Scientist: The target is a bacterial AraC-like DNA-binding protein: MLVNLTVPSPGRRWTVQTMAEQAAMSRTTFAFRFKETVGLSPMEYLTRWRMMLAADRLTHSRDSVSEVSLALGYESEKSFSTAFKRVMNCSPRQYSRQRKAGTNNVDVGV

The starting binder is a nanobody: QVQLVESGGGLVQAGGSLRLSCAASGRDFSDYIMGWYRQAPGKQRELVAAISSSGDTKYGDFVKGRFTISRGNAKNTVYLQMNSLSVEDTAVYYCAADPPDAGPFEEFGEEDIEYWGQGTQVTVSS

Predicted structure:
Amino acid sequence: MLVNLTVPSPGRRWTVQTMAEQAAMSRTTFAFRFKETVGLSPMEYLTRWRMMLAADRLTHSRDSVSEVSLALGYESEKSFSTAFKRVMNCSPRQYSRQRKAGTNNVDVGV
Amino acid sequence: QVQLVESGGGLVQAGGSLRLSCAASGRDFSDYIMGWYRQAPGKQRELVAAISSSGDTKYGDFVKGRFTISRGNAKNTVYLQMNSLSVEDTAVYYCAADPPDAGPFEEFGEEDIEYWGQGTQVTVSS
Repeated sequence: MLVNLTVPSPGRRWTVQTMAEQAAMSRTTFAFRFKETVGLSPMEYLTRWRMMLAADRLTHSRDSVSEVSLALGYESEKSFSTAFKRVMNCSPRQYSRQRKAGTNNVDVGV
Repeated sequence: QVQLVESGGGLVQAGGSLRLSCAASGRDFSDYIMGWYRQAPGKQRELVAAISSSGDTKYGDFVKGRFTISRGNAKNTVYLQMNSLSVEDTAVYYCAADPPDAGPFEEFGEEDIEYWGQGTQVTVSS
């Protein structure tokens, strides 16, 4: 019962609710079955996956932390940063600065 | 050690109003999402209202502008002002708290709630 989280339809993203609907289960039943199978709750799994997507965008795009946060559905940069820090063990700004500093200093000027 | 304590429930006539309060203690709740759920006999528990640490709010569809969630200045207390009550609002109302890193605010779900209150009964008579 694995859900493909790579590319949702335009204007839609995977949530625990939409994953349960795809599996034809109530949210409660899905969460129980998912945790038994995967070893993590669906929300924790989605959070970790979203933080990996965020890290990729912070490294390979010009998006600000605020823009990445909004794109992932977080209503505040604070909430996003808290989740990112828990999963990635550093703040989104630290992550972005470390990665971009290691790639090319010329981009800072443009 | 952590406690969420509801108060303000009781018996009220249809068309009337009640104000529920939830006092949270035992840790710093300033960054938590807090909210209210309700459960009527024989029904599933459902979201009534939620408020983020930044003050953004959401409501269950059945609320239709009748209820207002708010948060005290210290952010460890939440309130639910319930107006224009009907018999269908009769239920046990539960205070709930969910940490900010559980997911985006609009995805706040019952199974992710870290702390629950014991509930307060609201009974609306016709």

Where is the site?

Colleague: It is mostly helical, with basic target residues Arg27, Arg50, Lys78 and Arg86 alongside Met43, Ser79, Thr82 and Ala83. Loops contribute Thr15, Gly73, Tyr74 and Glu75. All structures and binding effects here are computed, not measured. Numbering is sequential along each chain, without an antibody scheme.

Scientist: What does Phe105Asn/Glu107Leu do in the binder's CDR3 loop?

Colleague: The pair is predicted to be damaging. It removes an aromatic ring and a negative charge, but neither this variant nor the start docks reliably, so contacts cannot explain the result.

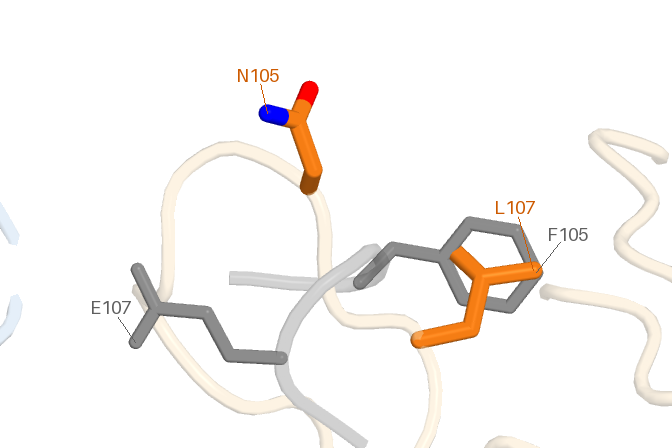
Phe105Asn/Glu107Leu is shown with old side chains in gray and new in orange; target residues, blue in close-ups, are too distant to draw. Dashes in these pictures mark polar contacts in a single prediction; the text counts only contacts that most of the models share.

Scientist: And Phe108Leu, in the same loop?

Colleague: Predicted affinity is lower than for the start. Leucine keeps the position hydrophobic without the ring, and the binding geometry remains uncertain.

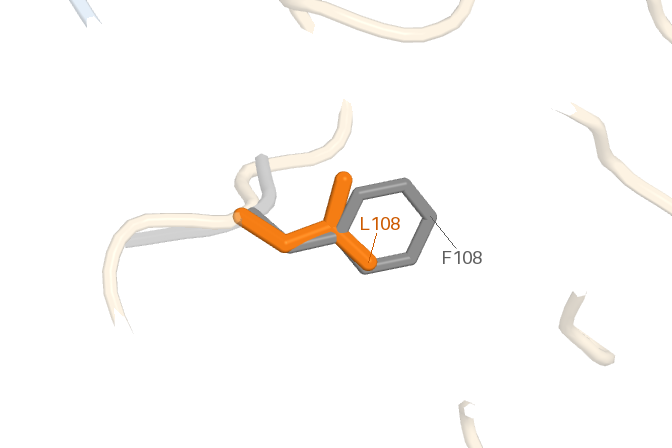
Phe108Leu is shown with no target residue close enough to draw.

Scientist: How about Phe105Tyr/Glu107Arg/Asp112Gly?

Colleague: The calculation disfavors it. CDR3 gains a hydroxyl and a positive charge while losing two acids. Without a dependable pose, no single substitution can be blamed.

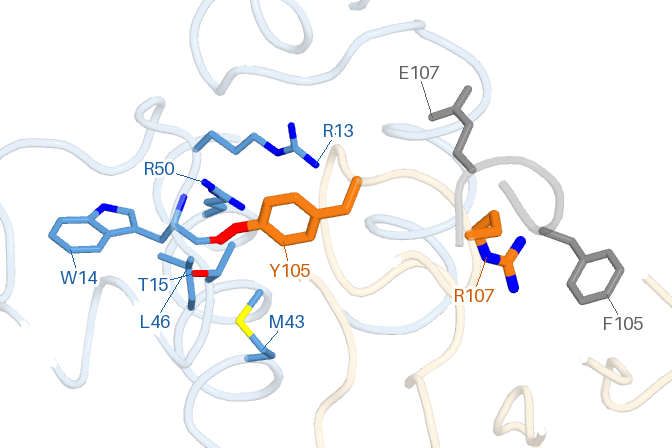
Phe105Tyr/Glu107Arg is shown with target residues including Thr15, Met43 and Arg50.

Scientist: What happens with Gly103Trp?

Colleague: The modelled interaction gets weaker, so the start remains the current lead. Replacing flexible glycine with a bulky ring may restrict CDR3, though there is no reliable pose to support that inference.

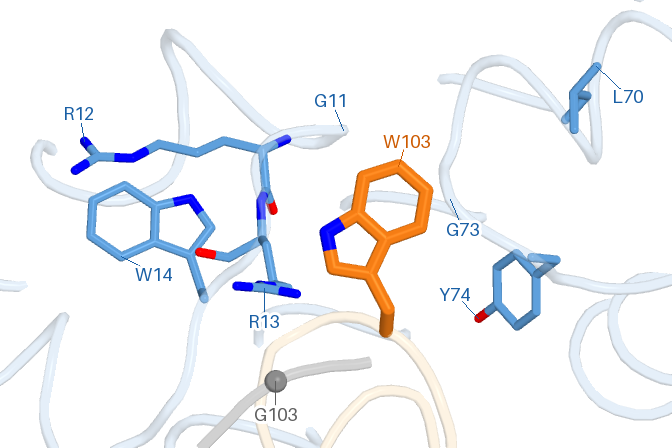
Gly103Trp appears with target residues including Trp14, Gly73 and Tyr74.

Scientist: What about Asp56Arg, in CDR2?

Colleague: It is predicted to be advantageous and becomes the current lead. The binder now adopts a defined pose, with its Arg56 forming a salt bridge to target Glu75. Plausibly, reversing the charge turns repulsion between two acids into attraction.

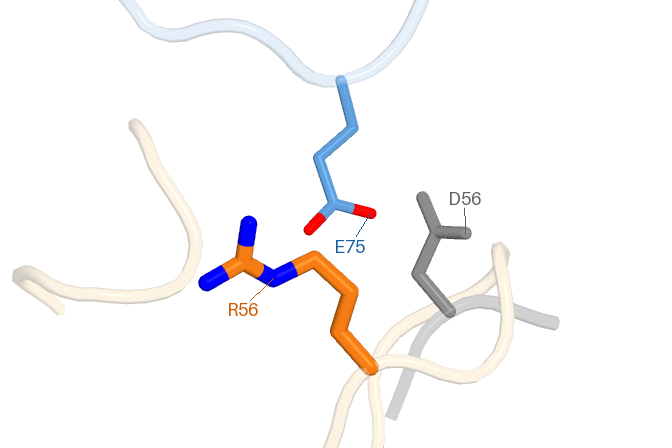
Asp56Arg is shown with target Glu75.

Scientist: On that background, what does Asp101Gly/Ala102Gly/Gly103Phe do in CDR3?

Colleague: It is predicted to destabilize the complex. In the current lead, binder Asp101 rests against target Thr82 and Ala83 and holds Arg86 through a salt bridge and a backbone hydrogen bond. Binder Ala102 makes a backbone hydrogen bond to target Thr47, while Gly103 grazes target Met43 and Tyr74. The variant has no settled pose, perhaps because the loop changes shape.

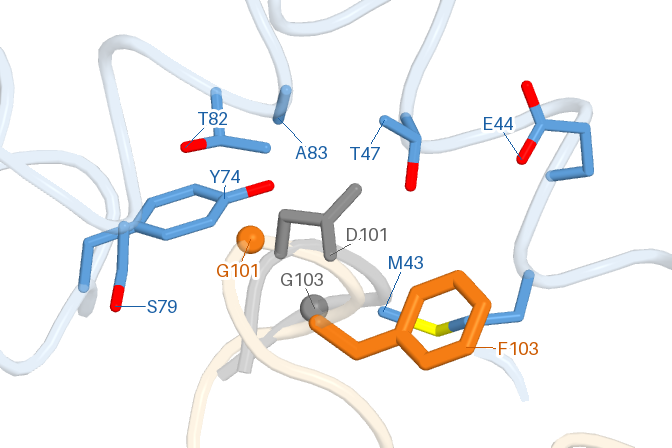
Asp101Gly/Gly103Phe appears with target residues including Met43, Tyr74 and Thr82.

Scientist: And Glu107Tyr alone?

Colleague: Predicted affinity is much lower. Binder Glu107 lies against target Thr15, makes a backbone hydrogen bond to Arg27 and pairs with Arg50. With neutral tyrosine, the pose becomes uncertain. An acid seems to suit this basic patch, consistent with the trials containing leucine or arginine here.

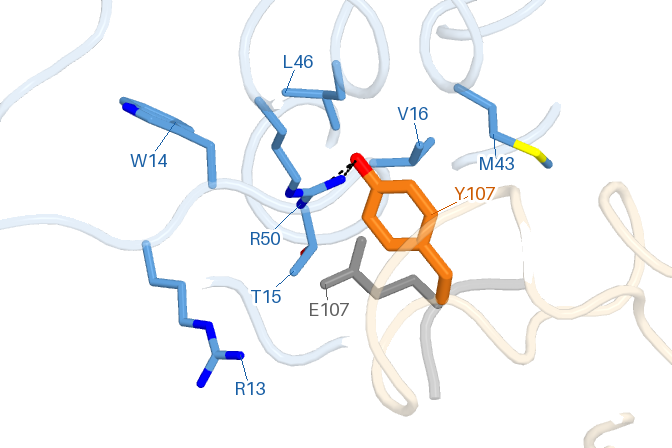
Glu107Tyr is shown with target residues including Thr15 and Arg50.

Scientist: How does Phe108Met/Asp112Glu fare?

Colleague: The modelled interaction gets much stronger, making this the current lead. Binder Met108 only brushes target Arg27 and Met43, as phenylalanine does. Binder Glu112 keeps aspartate's contact with Met43 and adds a salt bridge to Arg27. Meanwhile, binder Pro104 moves its packing from target Arg50 to Tyr74. The loop may sit better, but neither substitution is tested alone.

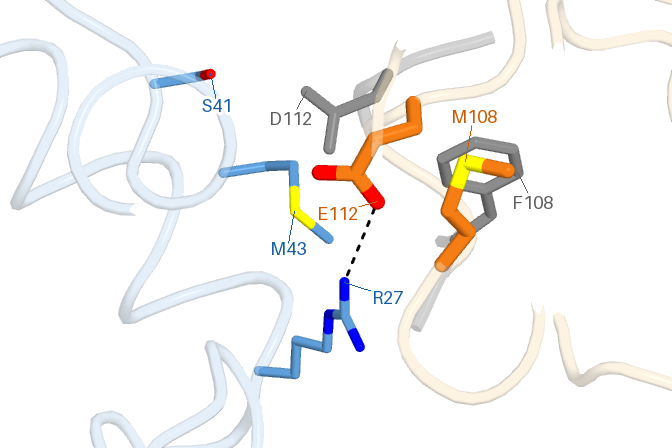
Phe108Met/Asp112Glu appears with target Arg27, Ser41 and Met43.

Scientist: What does Glu112Asn do from there?

Colleague: It is predicted to be tolerated, with essentially no change, and the current lead keeps glutamate. Asparagine loses the salt bridge to target Arg27 but still lies against Met43, suggesting that this particular charge pair contributes little.

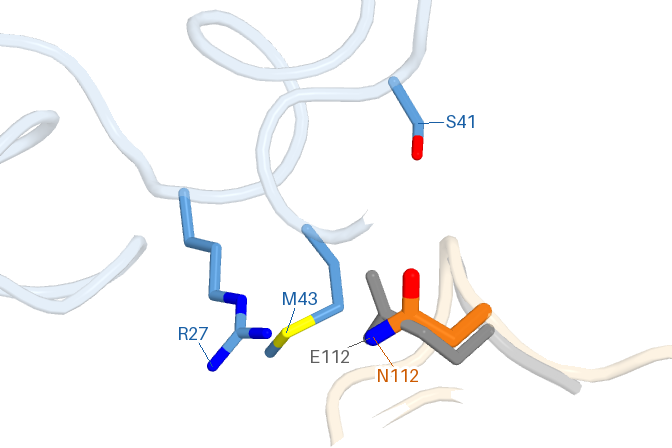
Glu112Asn is shown with target Arg27, Ser41 and Met43.

Scientist: And Pro100Asn/Gly109Asp, also in CDR3?

Colleague: The calculation strongly disfavors it. In the current lead, binder Pro100 sits against target Ser79, and Gly109 skims target Arg27. The variant cannot be placed with confidence. Proline restricts the backbone while glycine permits unusual turns, so either loss could disturb the loop.

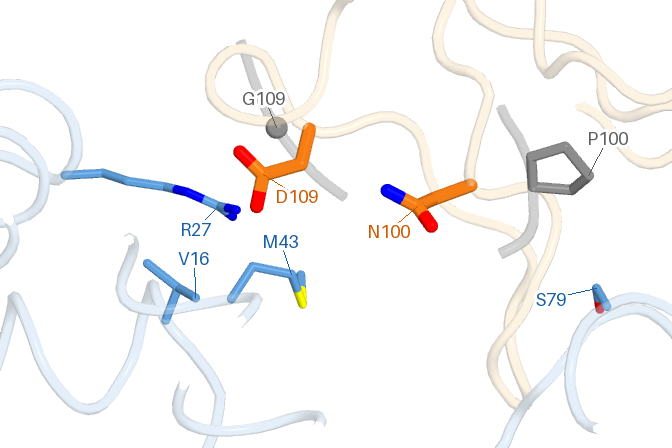
Pro100Asn/Gly109Asp is overlaid on the earlier pose with target Val16, Arg27, Met43 and Ser79.

Scientist: What is the effect of Asp101Ser?

Colleague: Predicted affinity is lower. Serine keeps the packing against target Thr82 and Ala83, but a backbone hydrogen bond replaces the salt bridge to Arg86. Binder Ser52 also loses contact with target Glu75. Which difference matters is unclear.

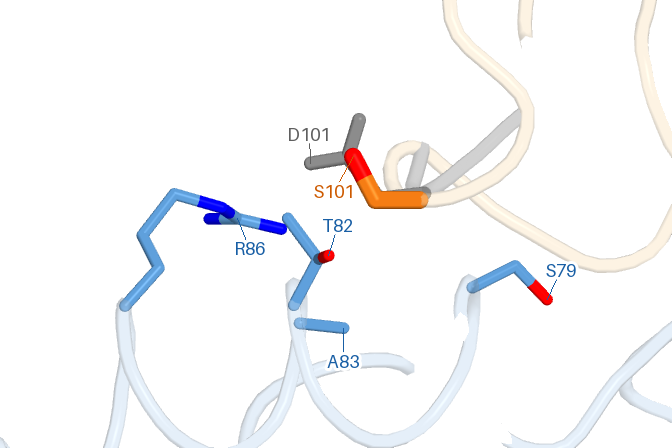
Asp101Ser appears with target Ser79, Thr82, Ala83 and Arg86.

Scientist: How about Pro100Val/Gly109His/Glu111Asp?

Colleague: That is predicted to be severely damaging, and no dependable pose remains. Binder Glu111 ordinarily lies along target Arg27 and Ala31, forming a salt bridge with the arginine. Aspartate might be too short for this, but the proline and glycine change too, so the cause is unresolved.

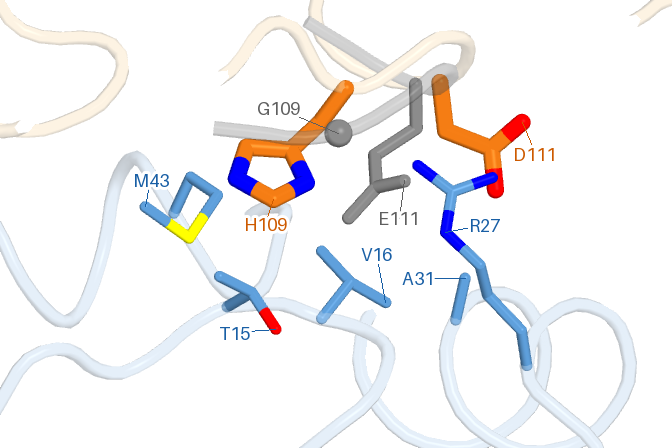
Gly109His/Glu111Asp is shown with target residues including Arg27 and Ala31.

Scientist: What happens with Asp98His/Asp101Gly/Glu112Asp?

Colleague: This CDR3 combination is predicted to stabilize the complex and becomes the current lead. Binder position 98 has no persistent target contact before or after. Gly101 trades aspartate's packing and salt bridge for backbone hydrogen bonds to target Ser79 and Arg86. Binder Asp112 retains the bridge to target Arg27 and the packing against Met43. Target Glu75 gains contact with binder Ile33 and loses a hydrogen bond from binder Ser54.

Glycine may let the backbone approach more closely, but it also appears in an earlier disfavored combination, and nothing isolates its effect.

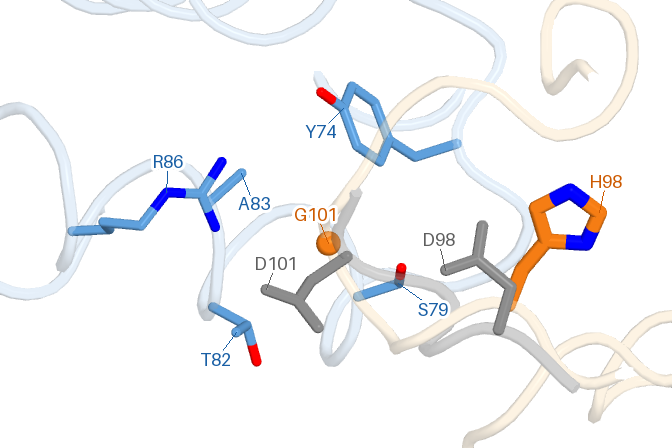
Asp98His/Asp101Gly appears with target residues including Ser79 and Arg86.

Scientist: And Ile33Asn/Pro100Ser/Gly109Tyr, spanning CDR1 and CDR3?

Colleague: The modelled interaction gets far weaker, and the pose becomes unreliable. In the current lead, Ile33 rests against target Glu75, while Pro100 and Gly109 touch the target only lightly. Every trial replacing that proline and glycine fares badly, suggesting a role in loop shape, although losing isoleucine's nonpolar surface could also matter.

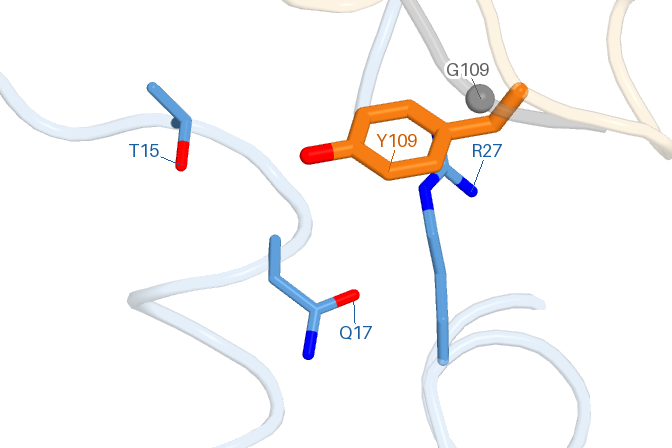
Gly109Tyr is shown with target Thr15, Gln17 and Arg27.

Scientist: What does Gly103Leu/Pro104Ser do?

Colleague: It is predicted to destabilize the complex greatly. Binder Leu103 gains a backbone hydrogen bond with target Gly73, but Ser104 merely grazes target Met43, whereas proline nestles against Gly73 and Tyr74. The binder shifts, losing its Ile33 packing and Gly101 hydrogen bonds. Its Asp28 and Ser30 now engage target Lys78, and its Ser54 bonds to Glu75, but these polar contacts apparently cannot compensate.

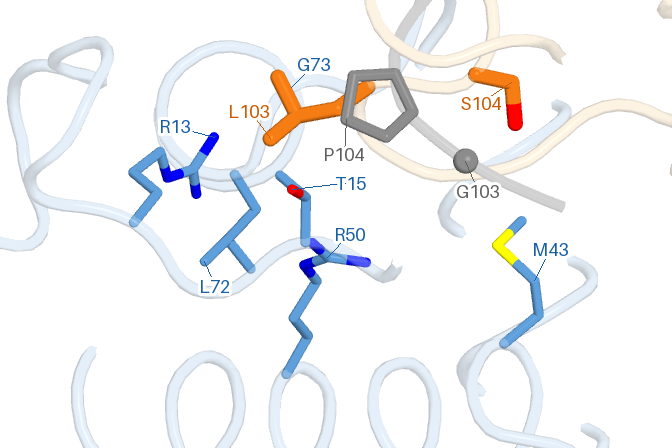
Gly103Leu/Pro104Ser appears with target residues including Met43, Leu72 and Gly73.

Scientist: How does Ser52Tyr/Ala102Leu fare, across CDR2 and CDR3?

Colleague: Predicted affinity is far lower. Binder Tyr52 contacts target Glu75 as serine does, and Leu102 presses against target Met43, which alanine only brushes. However, binder Ile33 loses Glu75, and binder Phe105 loses its backbone hydrogen bond with target Gly73. The added bulk may push neighboring residues out of place.

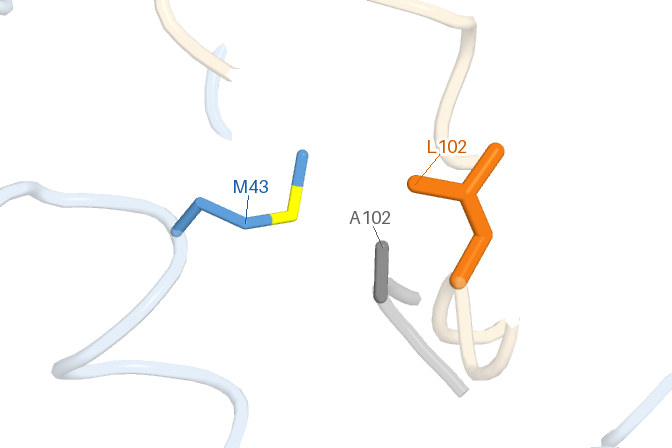
Ala102Leu is shown with target Met43.

Scientist: Which design ranks best overall?

Colleague: The one carrying Asp56Arg/Asp98His/Asp101Gly/Phe108Met, with position 112 back at its starting aspartate. The calculation strongly favors it over the start, with moderate confidence in the interface.

Its sequence is: QVQLVESGGGLVQAGGSLRLSCAASGRDFSDYIMGWYRQAPGKQRELVAAISSSGRTKYGDFVKGRFTISRGNAKNTVYLQMNSLSVEDTAVYYCAAHPPGAGPFEEMGEEDIEYWGQGTQVTVSS

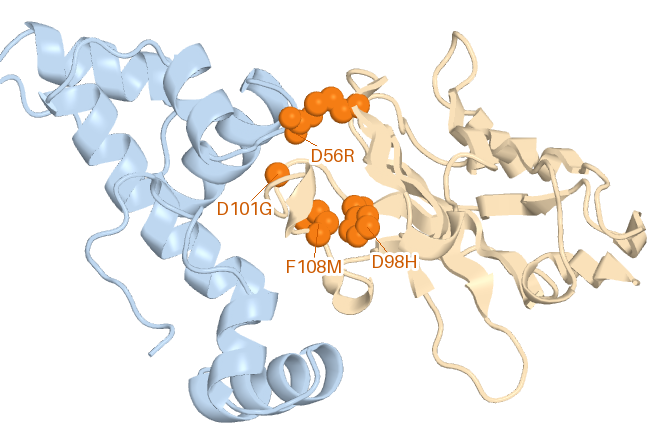
The final complex shows the target in pale blue, the binder in pale orange and side chains differing from the start as orange spheres.

Scientist: What does this target want from a binder?

Colleague: The predictions favor acids facing its basic residues: binder Glu107 at target Arg50, Glu111 at Arg27 and Asp31 at Lys78. Binder position 112 lies against target Met43, and its charge appears dispensable.

Around target Glu75, they favor binder Ile33 and the small Ser52 and Ser53. Arginine is preferred to aspartate at binder position 56, although its salt bridge is not among the final design's main contacts.

In CDR3, the favored arrangement has Gly101 bonding through the backbone to target Ser79 and Arg86, Pro104 against target Gly73 and Tyr74, and Phe105 pairing backbones with Gly73. His98 and Met108 belong to favored combinations without earning individual credit.

The predictions argue against removing the acid at 107, adding bulk at 103, enlarging 52 and 102 together, or replacing Pro100 and Gly109 together.